Scientist: This site is a stretch of helices where leucines, isoleucine and methionine lie among acidic and basic side chains. How does a minibinder cover the greasy parts while accommodating the charges? The target is an HTH merR-type domain-containing protein from Pseudomonadota.

Target sequence: MTFTERELVETVGAITLRQLRLWVRRGWVVPAQGENGPVFDEADVARACLVCQLRCDMNVNDDAVPVVLALIDQLHGIRQELKAILGAIGDQPGDIRQRIRSAYRARGAAPE

Starting binder: SSKEKLKNFFKPLFEYTKALLGPSEEIEEAGEEVAEAIEEIDDDDNPSPIIIALLALTIIVFAGL

Folding the sequences together gives this model.
Amino acid sequence: MTFTERELVETVGAITLRQLRLWVRRGWVVPAQGENGPVFDEADVARACLVCQLRCDMNVNDDAVPVVLALIDQLHGIRQELKAILGAIGDQPGDIRQRIRSAYRARGAAPE
Amino acid sequence: SSKEKLKNFFKPLFEYTKALLGPSEEIEEAGEEVAEAIEEIDDDDNPSPIIIALLALTIIVFAGL
């Protein structure tokens, strides 16, 4: 499902079109580019809501907003990388998985 | 209140997580458990809403791994 700028503003309800355009310019919301301007997916709408809560409800200053957003994004990124690694290990034969498990345990028991 | 700010921030944060990772039973269950825990926070504790929301996100993001 994709949204235009106006549809996003209507959905969020607490922001103006000018505010949304500012956030896109600042990189706080990063939509895809369509033939008739930016297009926003469901993640972009939720992210705009996050920015709205940081700015409007919590009064987080402009220098701190990108730091909070980066922390949120890094948590999701780490999860996705871990899931991919675990999936690749899970796809291996049982003898390979056991060798990996043994190596992992040895690292946990090693000093420094 | 700090509790209300936390609740209002957590809701779109959870929606953002579901949009990025896709919904799953584990993520939905973790989100419900976190929401219940947030309701039990004492308003007199006066916690930092952003820090608590990031800790709550950690719990939800790693659900089911």
């Amino acid at each position: 499902m994709t949204f235009t700028e106006r549809e996003l503003v209507e959905t969020v309800g607490a922001i103006t079109l000018r505010q949304l355009r500012l956030w896109v310019r600042r990189g706080w919301v990063v939509p895809a580019q369509g033939e008739n301007g930016p297009v926003f997916d469901e993640a972009d709408v939720a992210r705009a809501c996050l920015v709205c809560q940081l700015r409007c409800d919590m009064n987080v200053n402009d220098d701190a907003v990108p730091v909070v957003l980066a922390l949120i994004d890094q948590l999701h990124g780490i999860r996705q990388e871990l899931k991919a690694i675990l999936g690749a290990i899970g796809d291996q034969p049982g003898d390979i998985r056991q060798r990996i498990r043994s190596a992992y345990r040895a690292r946990g028991a090693a000093p420094e | 209140s700090s509790k209300e700010k936390l609740k209002n921030f957590f809701k779109p944060l959870f929606e953002y997580t579901k949009a990025l990772l896709g919904p799953s039973e584990e993520i939905e269950e973790a989100g419900e458990e976190v929401a219940e825990a947030i309701e039990e926070i004492d308003d007199d504790d006066n916690p930092s809403p952003i820090i608590i929301a990031l800790l709550a996100l950690t719990i939800i993001v790693f659900a089911g791994l």

Colleague: We can compare substitutions in the binder against the incumbent, the best design so far. All structures and outcomes here come from computational prediction, with nothing measured in an assay.

Scientist: What does the first trial, E15R in helix 1, do?

Colleague: It is predicted to be tolerated, and the incumbent stays. The glutamate only grazes target A46, whereas arginine rests against it and forms a salt bridge with target E42. That brings no clear gain, perhaps because water competes for an exposed charge pair.

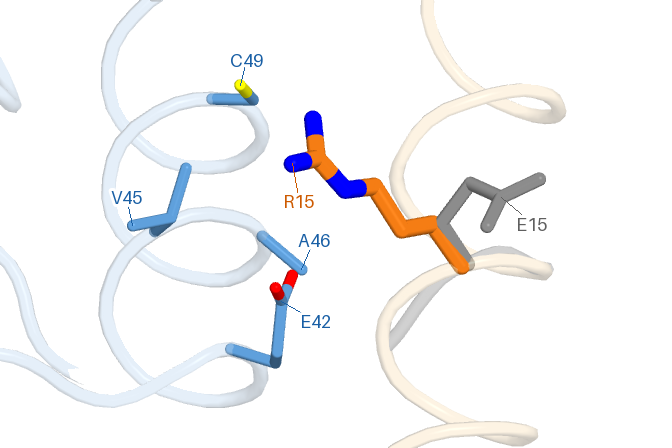
E15R near target E42, V45, A46 and C49, with the old side chain gray, the new one orange and target residues blue. Throughout, dashed lines are the polar contacts of just the one model drawn; the text follows the consensus of the predictions, so the two can differ.

Scientist: And Y16F, next door?

Colleague: The predicted effect is negative. Either ring lies against target A43, A46, R47, L50, I72 and H76, but only tyrosine hydrogen-bonds to target R47 and D73. Removing the hydroxyl probably leaves those charged groups less well satisfied.

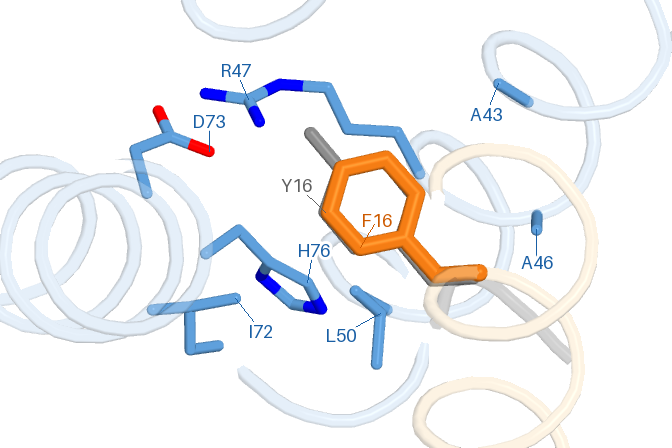
Y16F among target A43, A46, R47, L50, I72, D73 and H76.

Scientist: What about F9N with Y16D, both in helix 1?

Colleague: The pair is predicted to be severely damaging, and no reliable binding pose emerges. In the incumbent, F9 covers target L50, L54 and M58. Small polar residues presumably cannot replace the surface of that ring and the tyrosine's, though the blame cannot be divided between them.

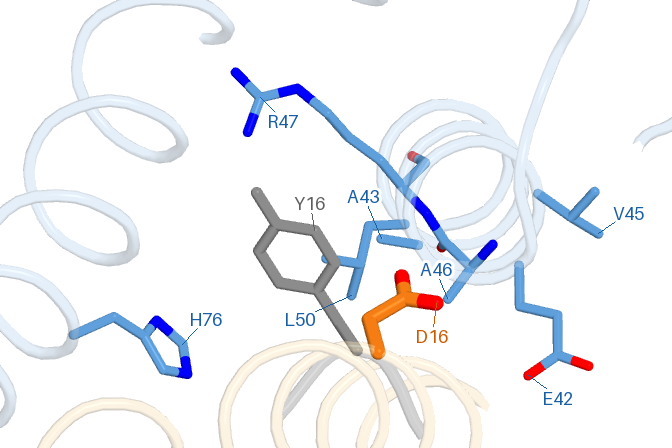
Y16D overlaid on the earlier design's pose, near target E42, A43, V45, A46, R47, L50 and H76.

Scientist: How does L21W, at the end of that helix, fare?

Colleague: Its predicted effect is strongly negative. Leucine fits against target H76, R79 and Q80, while tryptophan misses Q80. Binder A63 gains a backbone hydrogen bond to target R79, but binder T17 stops packing against H76 and binder F62 leaves R79. The bulky indole may disturb its neighbours' fit.

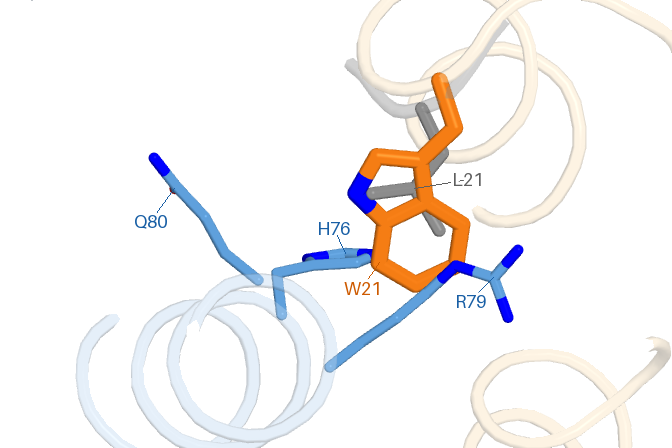
L21W beside target H76, R79 and Q80.

Scientist: What happens with N8D, earlier in helix 1?

Colleague: It is predicted to be damaging. Asparagine only brushes target Q53 and D57. Aspartate is similar in size but puts a negative charge near D57, so repulsion is the likely cost. Binder F62 also loses contact with target R79.

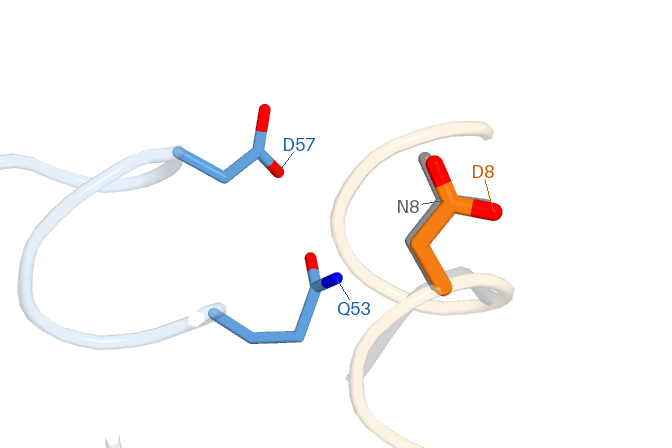
N8D near target Q53 and D57.

Scientist: And E4R, a turn before it?

Colleague: The predicted effect is positive, and this becomes the incumbent. Glutamate has no lasting target contact, whereas arginine forms a salt bridge with target D57. Together with N8D, this suggests that the region prefers positive charge opposite it.

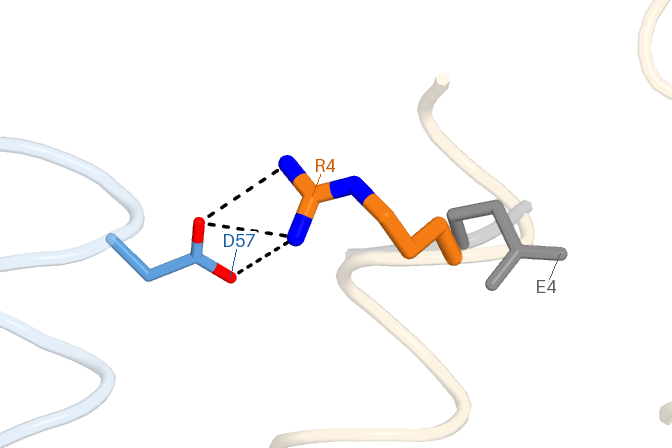
E4R with target D57.

Scientist: Where does L13A, in the middle of helix 1, leave us?

Colleague: With the same incumbent, since it is predicted to be very damaging. Leucine spans target L50 and I72, but alanine hardly reaches L50. Binder I50 also shifts from target L54, M58 and V68 to target V60, so hollowing out this spot seems to unsettle the wider hydrophobic interface.

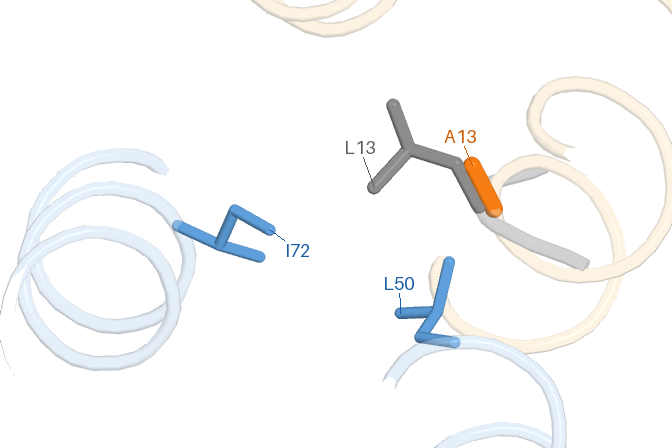
L13A with target L50 and I72.

Scientist: What of L54N, in the binder's helix 3?

Colleague: The predicted effect is strongly negative. In the incumbent this leucine lightly touches target L71, I72 and L75, and asparagine holds no contact. Binder K5 and I50 lose target M58, and I50 also loses target L54, while binder I60 and V61 move onto target L75. A polar amide probably suits these greasy surroundings poorly, shifting the pose.

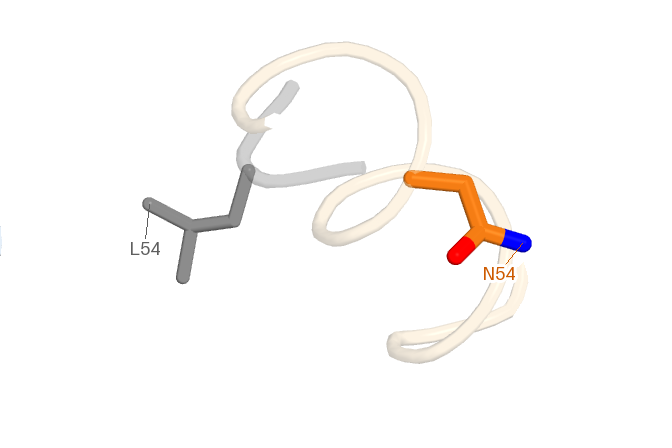
L54N with the old binder overlaid on the new pose and no target residue near enough to draw.

Scientist: And L54I at the same position?

Colleague: It is predicted to be damaging, though less so. Isoleucine sits against target I72 but gives up the light contacts with target L71 and L75. Hydrophobicity alone seems insufficient, and branching next to the backbone may fit this helix less well.

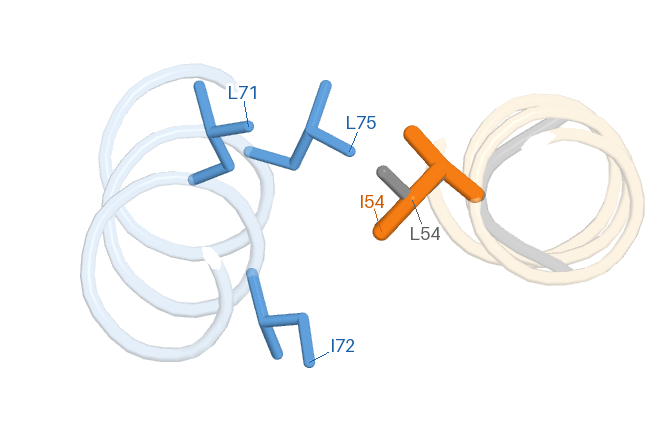
L54I near target L71, I72 and L75.

Scientist: How do R4Y and L13R do together?

Colleague: Their predicted effect is severely negative, leaving no trustworthy pose. Tyrosine cannot make the salt bridge to target D57, and arginine would bring charge to where leucine meets target L50 and I72. Either could contribute.

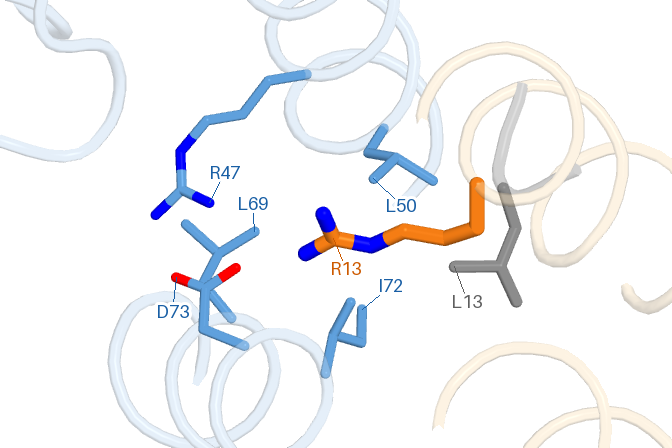
L13R overlaid on the earlier design's pose, near target R47, L50, L69, I72 and D73.

Scientist: What does I27V do in helix 2?

Colleague: It is predicted to be tolerated, without displacing the incumbent. Both side chains just skim target R79, so the missing carbon probably matters little. Binder A63 gains a backbone hydrogen bond to R79 as binder F62 loses contact with it.

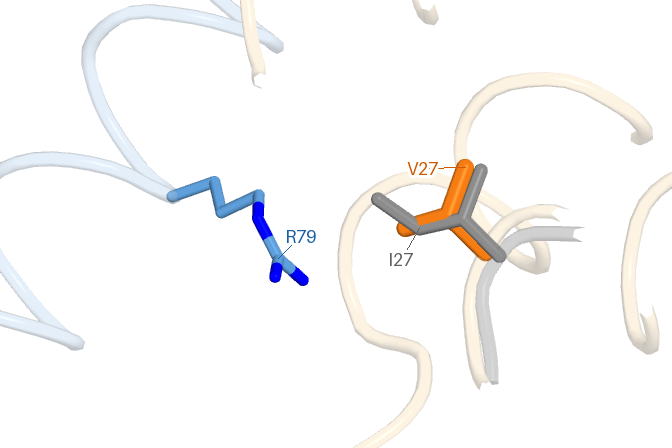
I27V beside target R79.

Scientist: And I52V in helix 3?

Colleague: This is predicted to be advantageous and becomes the incumbent. Neither residue has a stable target contact, but binder P49 now rests on target M58. A small adjustment within the binder may be responsible, though the contacts do not establish the cause.

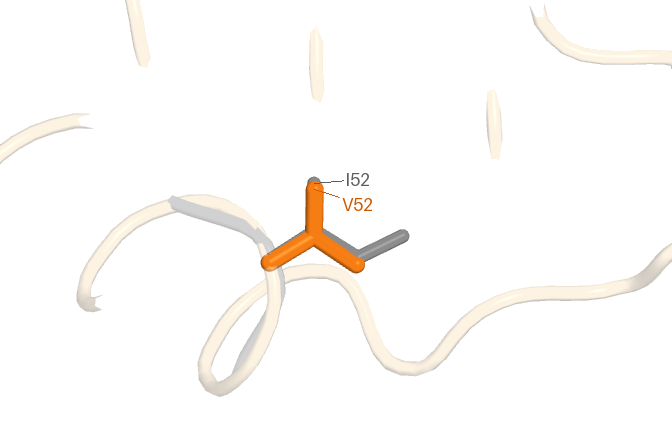
I52V, with no target residue near enough to draw.

Scientist: What comes of F9D with L21Y?

Colleague: The combination is predicted to be highly damaging, and no pose is dependable. Aspartate would put charge where the ring meets target L50, Q53, L54 and M58, while tyrosine may crowd the leucine's place by target H76, R79 and Q80. Neither is tested alone.

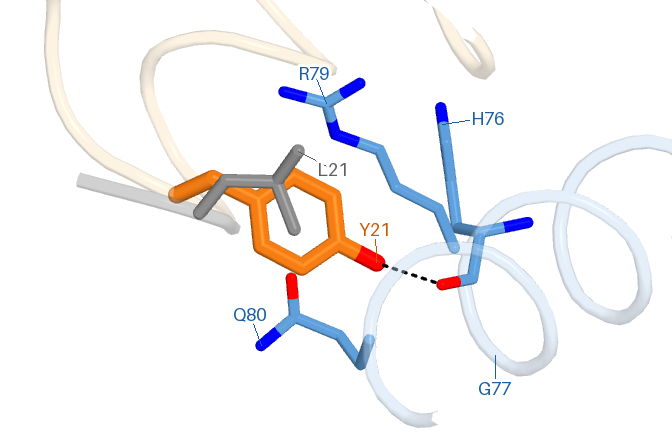
L21Y near target H76, G77, R79 and Q80.

Scientist: How about A53G in helix 3?

Colleague: The predicted effect is neutral, so it is not kept. Neither residue maintains contact with the target. Elsewhere, binder V61 picks up target H76 and binder F9 drops target Q53, with no evident net benefit.

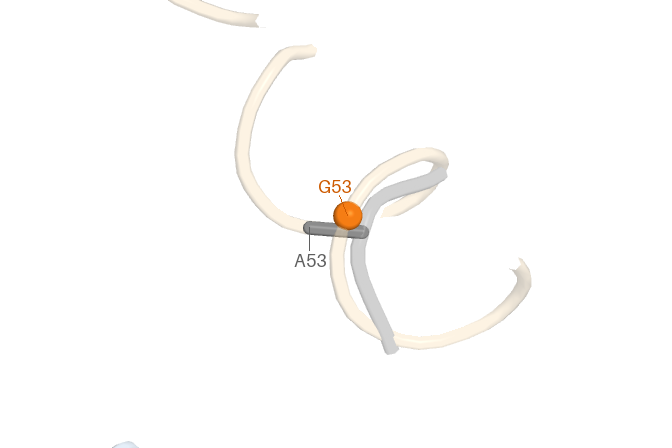
A53G, with no target residue within drawing range.

Scientist: And T58E, further along that helix?

Colleague: The predicted effect is negative, although binder V61 gains contact with target H76. Both side chains only graze target L75. Charge beside that leucine may be unfavorable, but the contacts offer little explanation.

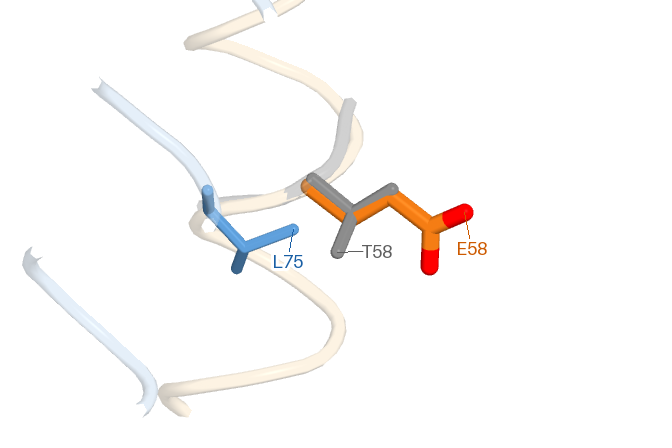
T58E near target L75.

Scientist: What about L20V in helix 1 together with A53G?

Colleague: The pair is predicted to be advantageous, and both enter the incumbent. Valine keeps leucine's contact with target H76, and glycine makes none. Binder I27 settles against target R79, binder V61 gains target L75, and the backbone of binder A63 hydrogen-bonds to R79. Binder F9 and F62 lose target Q53 and R79, respectively. Since A53G alone is neutral, the gain may come from L20V or require both.

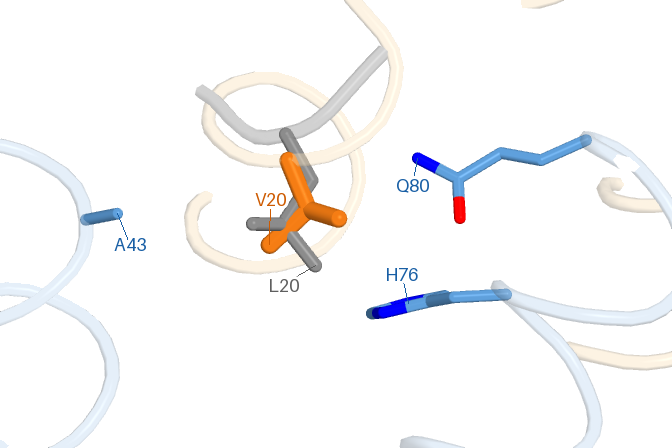
L20V with target A43, H76 and Q80.

Scientist: How do F9Y and Y16W fare together?

Colleague: They are predicted to be very damaging. Y9 retains target L50, L54 and M58, but brings a hydroxyl to that nonpolar patch. W16 adds packing against target L69 and D73, yet loses the hydrogen bonds to target R47 and D73, as F16 does. Binder L65 replaces I27 against target R79, and binder I50 loses target L54. Extra ring surface apparently fails to compensate, though neither substitution is isolated.

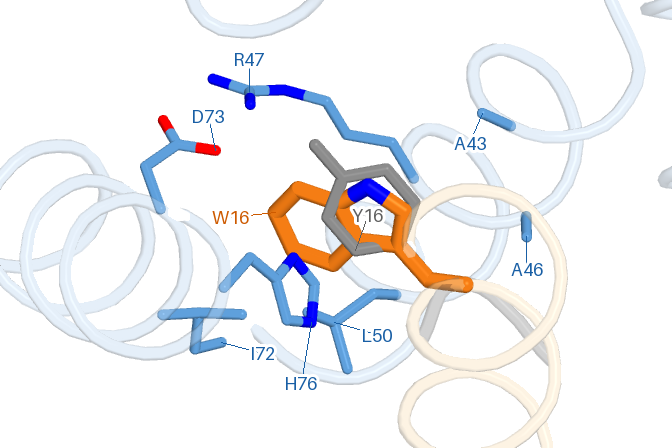
Y16W among target A43, A46, R47, L50, I72, D73 and H76.

Scientist: And L57G in helix 3?

Colleague: Its predicted effect is strongly negative. Leucine nestles against target I72, L75 and H76, and glycine keeps none of these contacts. It probably leaves a cavity and loosens the helix, which a new contact between binder L65 and target R79 does not offset.

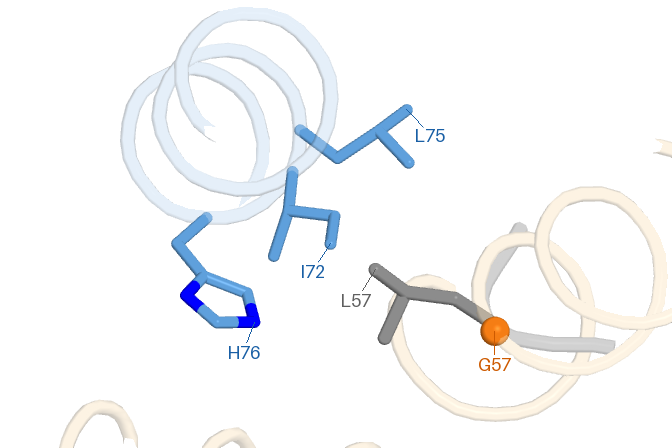
L57G with target I72, L75 and H76.

Scientist: Which design comes out best overall?

Colleague: The one carrying E4R, L20V, I52V and A53G, which is predicted to be far better than the start, with a confidently modelled interface.

Final binder: SSKRKLKNFFKPLFEYTKAVLGPSEEIEEAGEEVAEAIEEIDDDDNPSPIIVGLLALTIIVFAGL

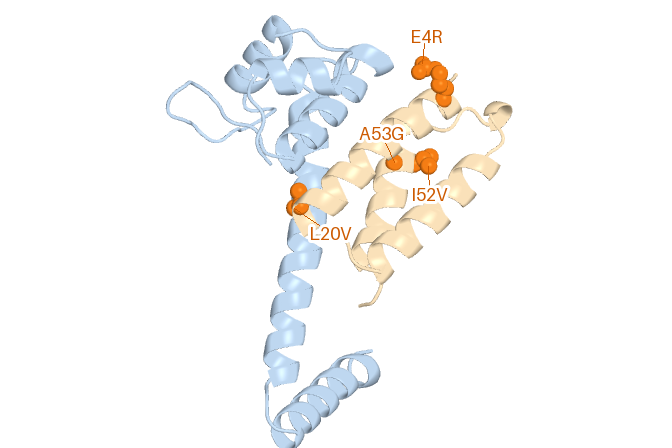
The final complex, with the target pale blue, the binder pale orange and side chains that differ from the start as orange spheres.

Scientist: So what does this target want from a binder?

Colleague: The predictions favor a close-fitting hydrophobic face on helices 1 and 3. Binder F9 and I50 cover target L54 and M58, while leucines at binder positions 13, 54 and 57 gather around target I72. Binder position 16 favors tyrosine, whose ring packs while its hydroxyl meets target R47 and D73. Leucine at binder position 21 suits target H76, R79 and Q80.

At the edges, they favor arginine at binder position 4, opposite target D57. The best model also pairs binder E26 with target R79 and places binder F62 and L65 against target L82, though no trial changes these residues. Valines at binder positions 20 and 52 are retained, for less certain reasons.

The predictions argue against shrinking the central leucines, putting polar or charged groups into the hydrophobic face, or adding a bulky ring at binder position 21. They also disfavor losing the Y16 hydroxyl, introducing glutamate at binder position 58, or placing an acid next to target D57.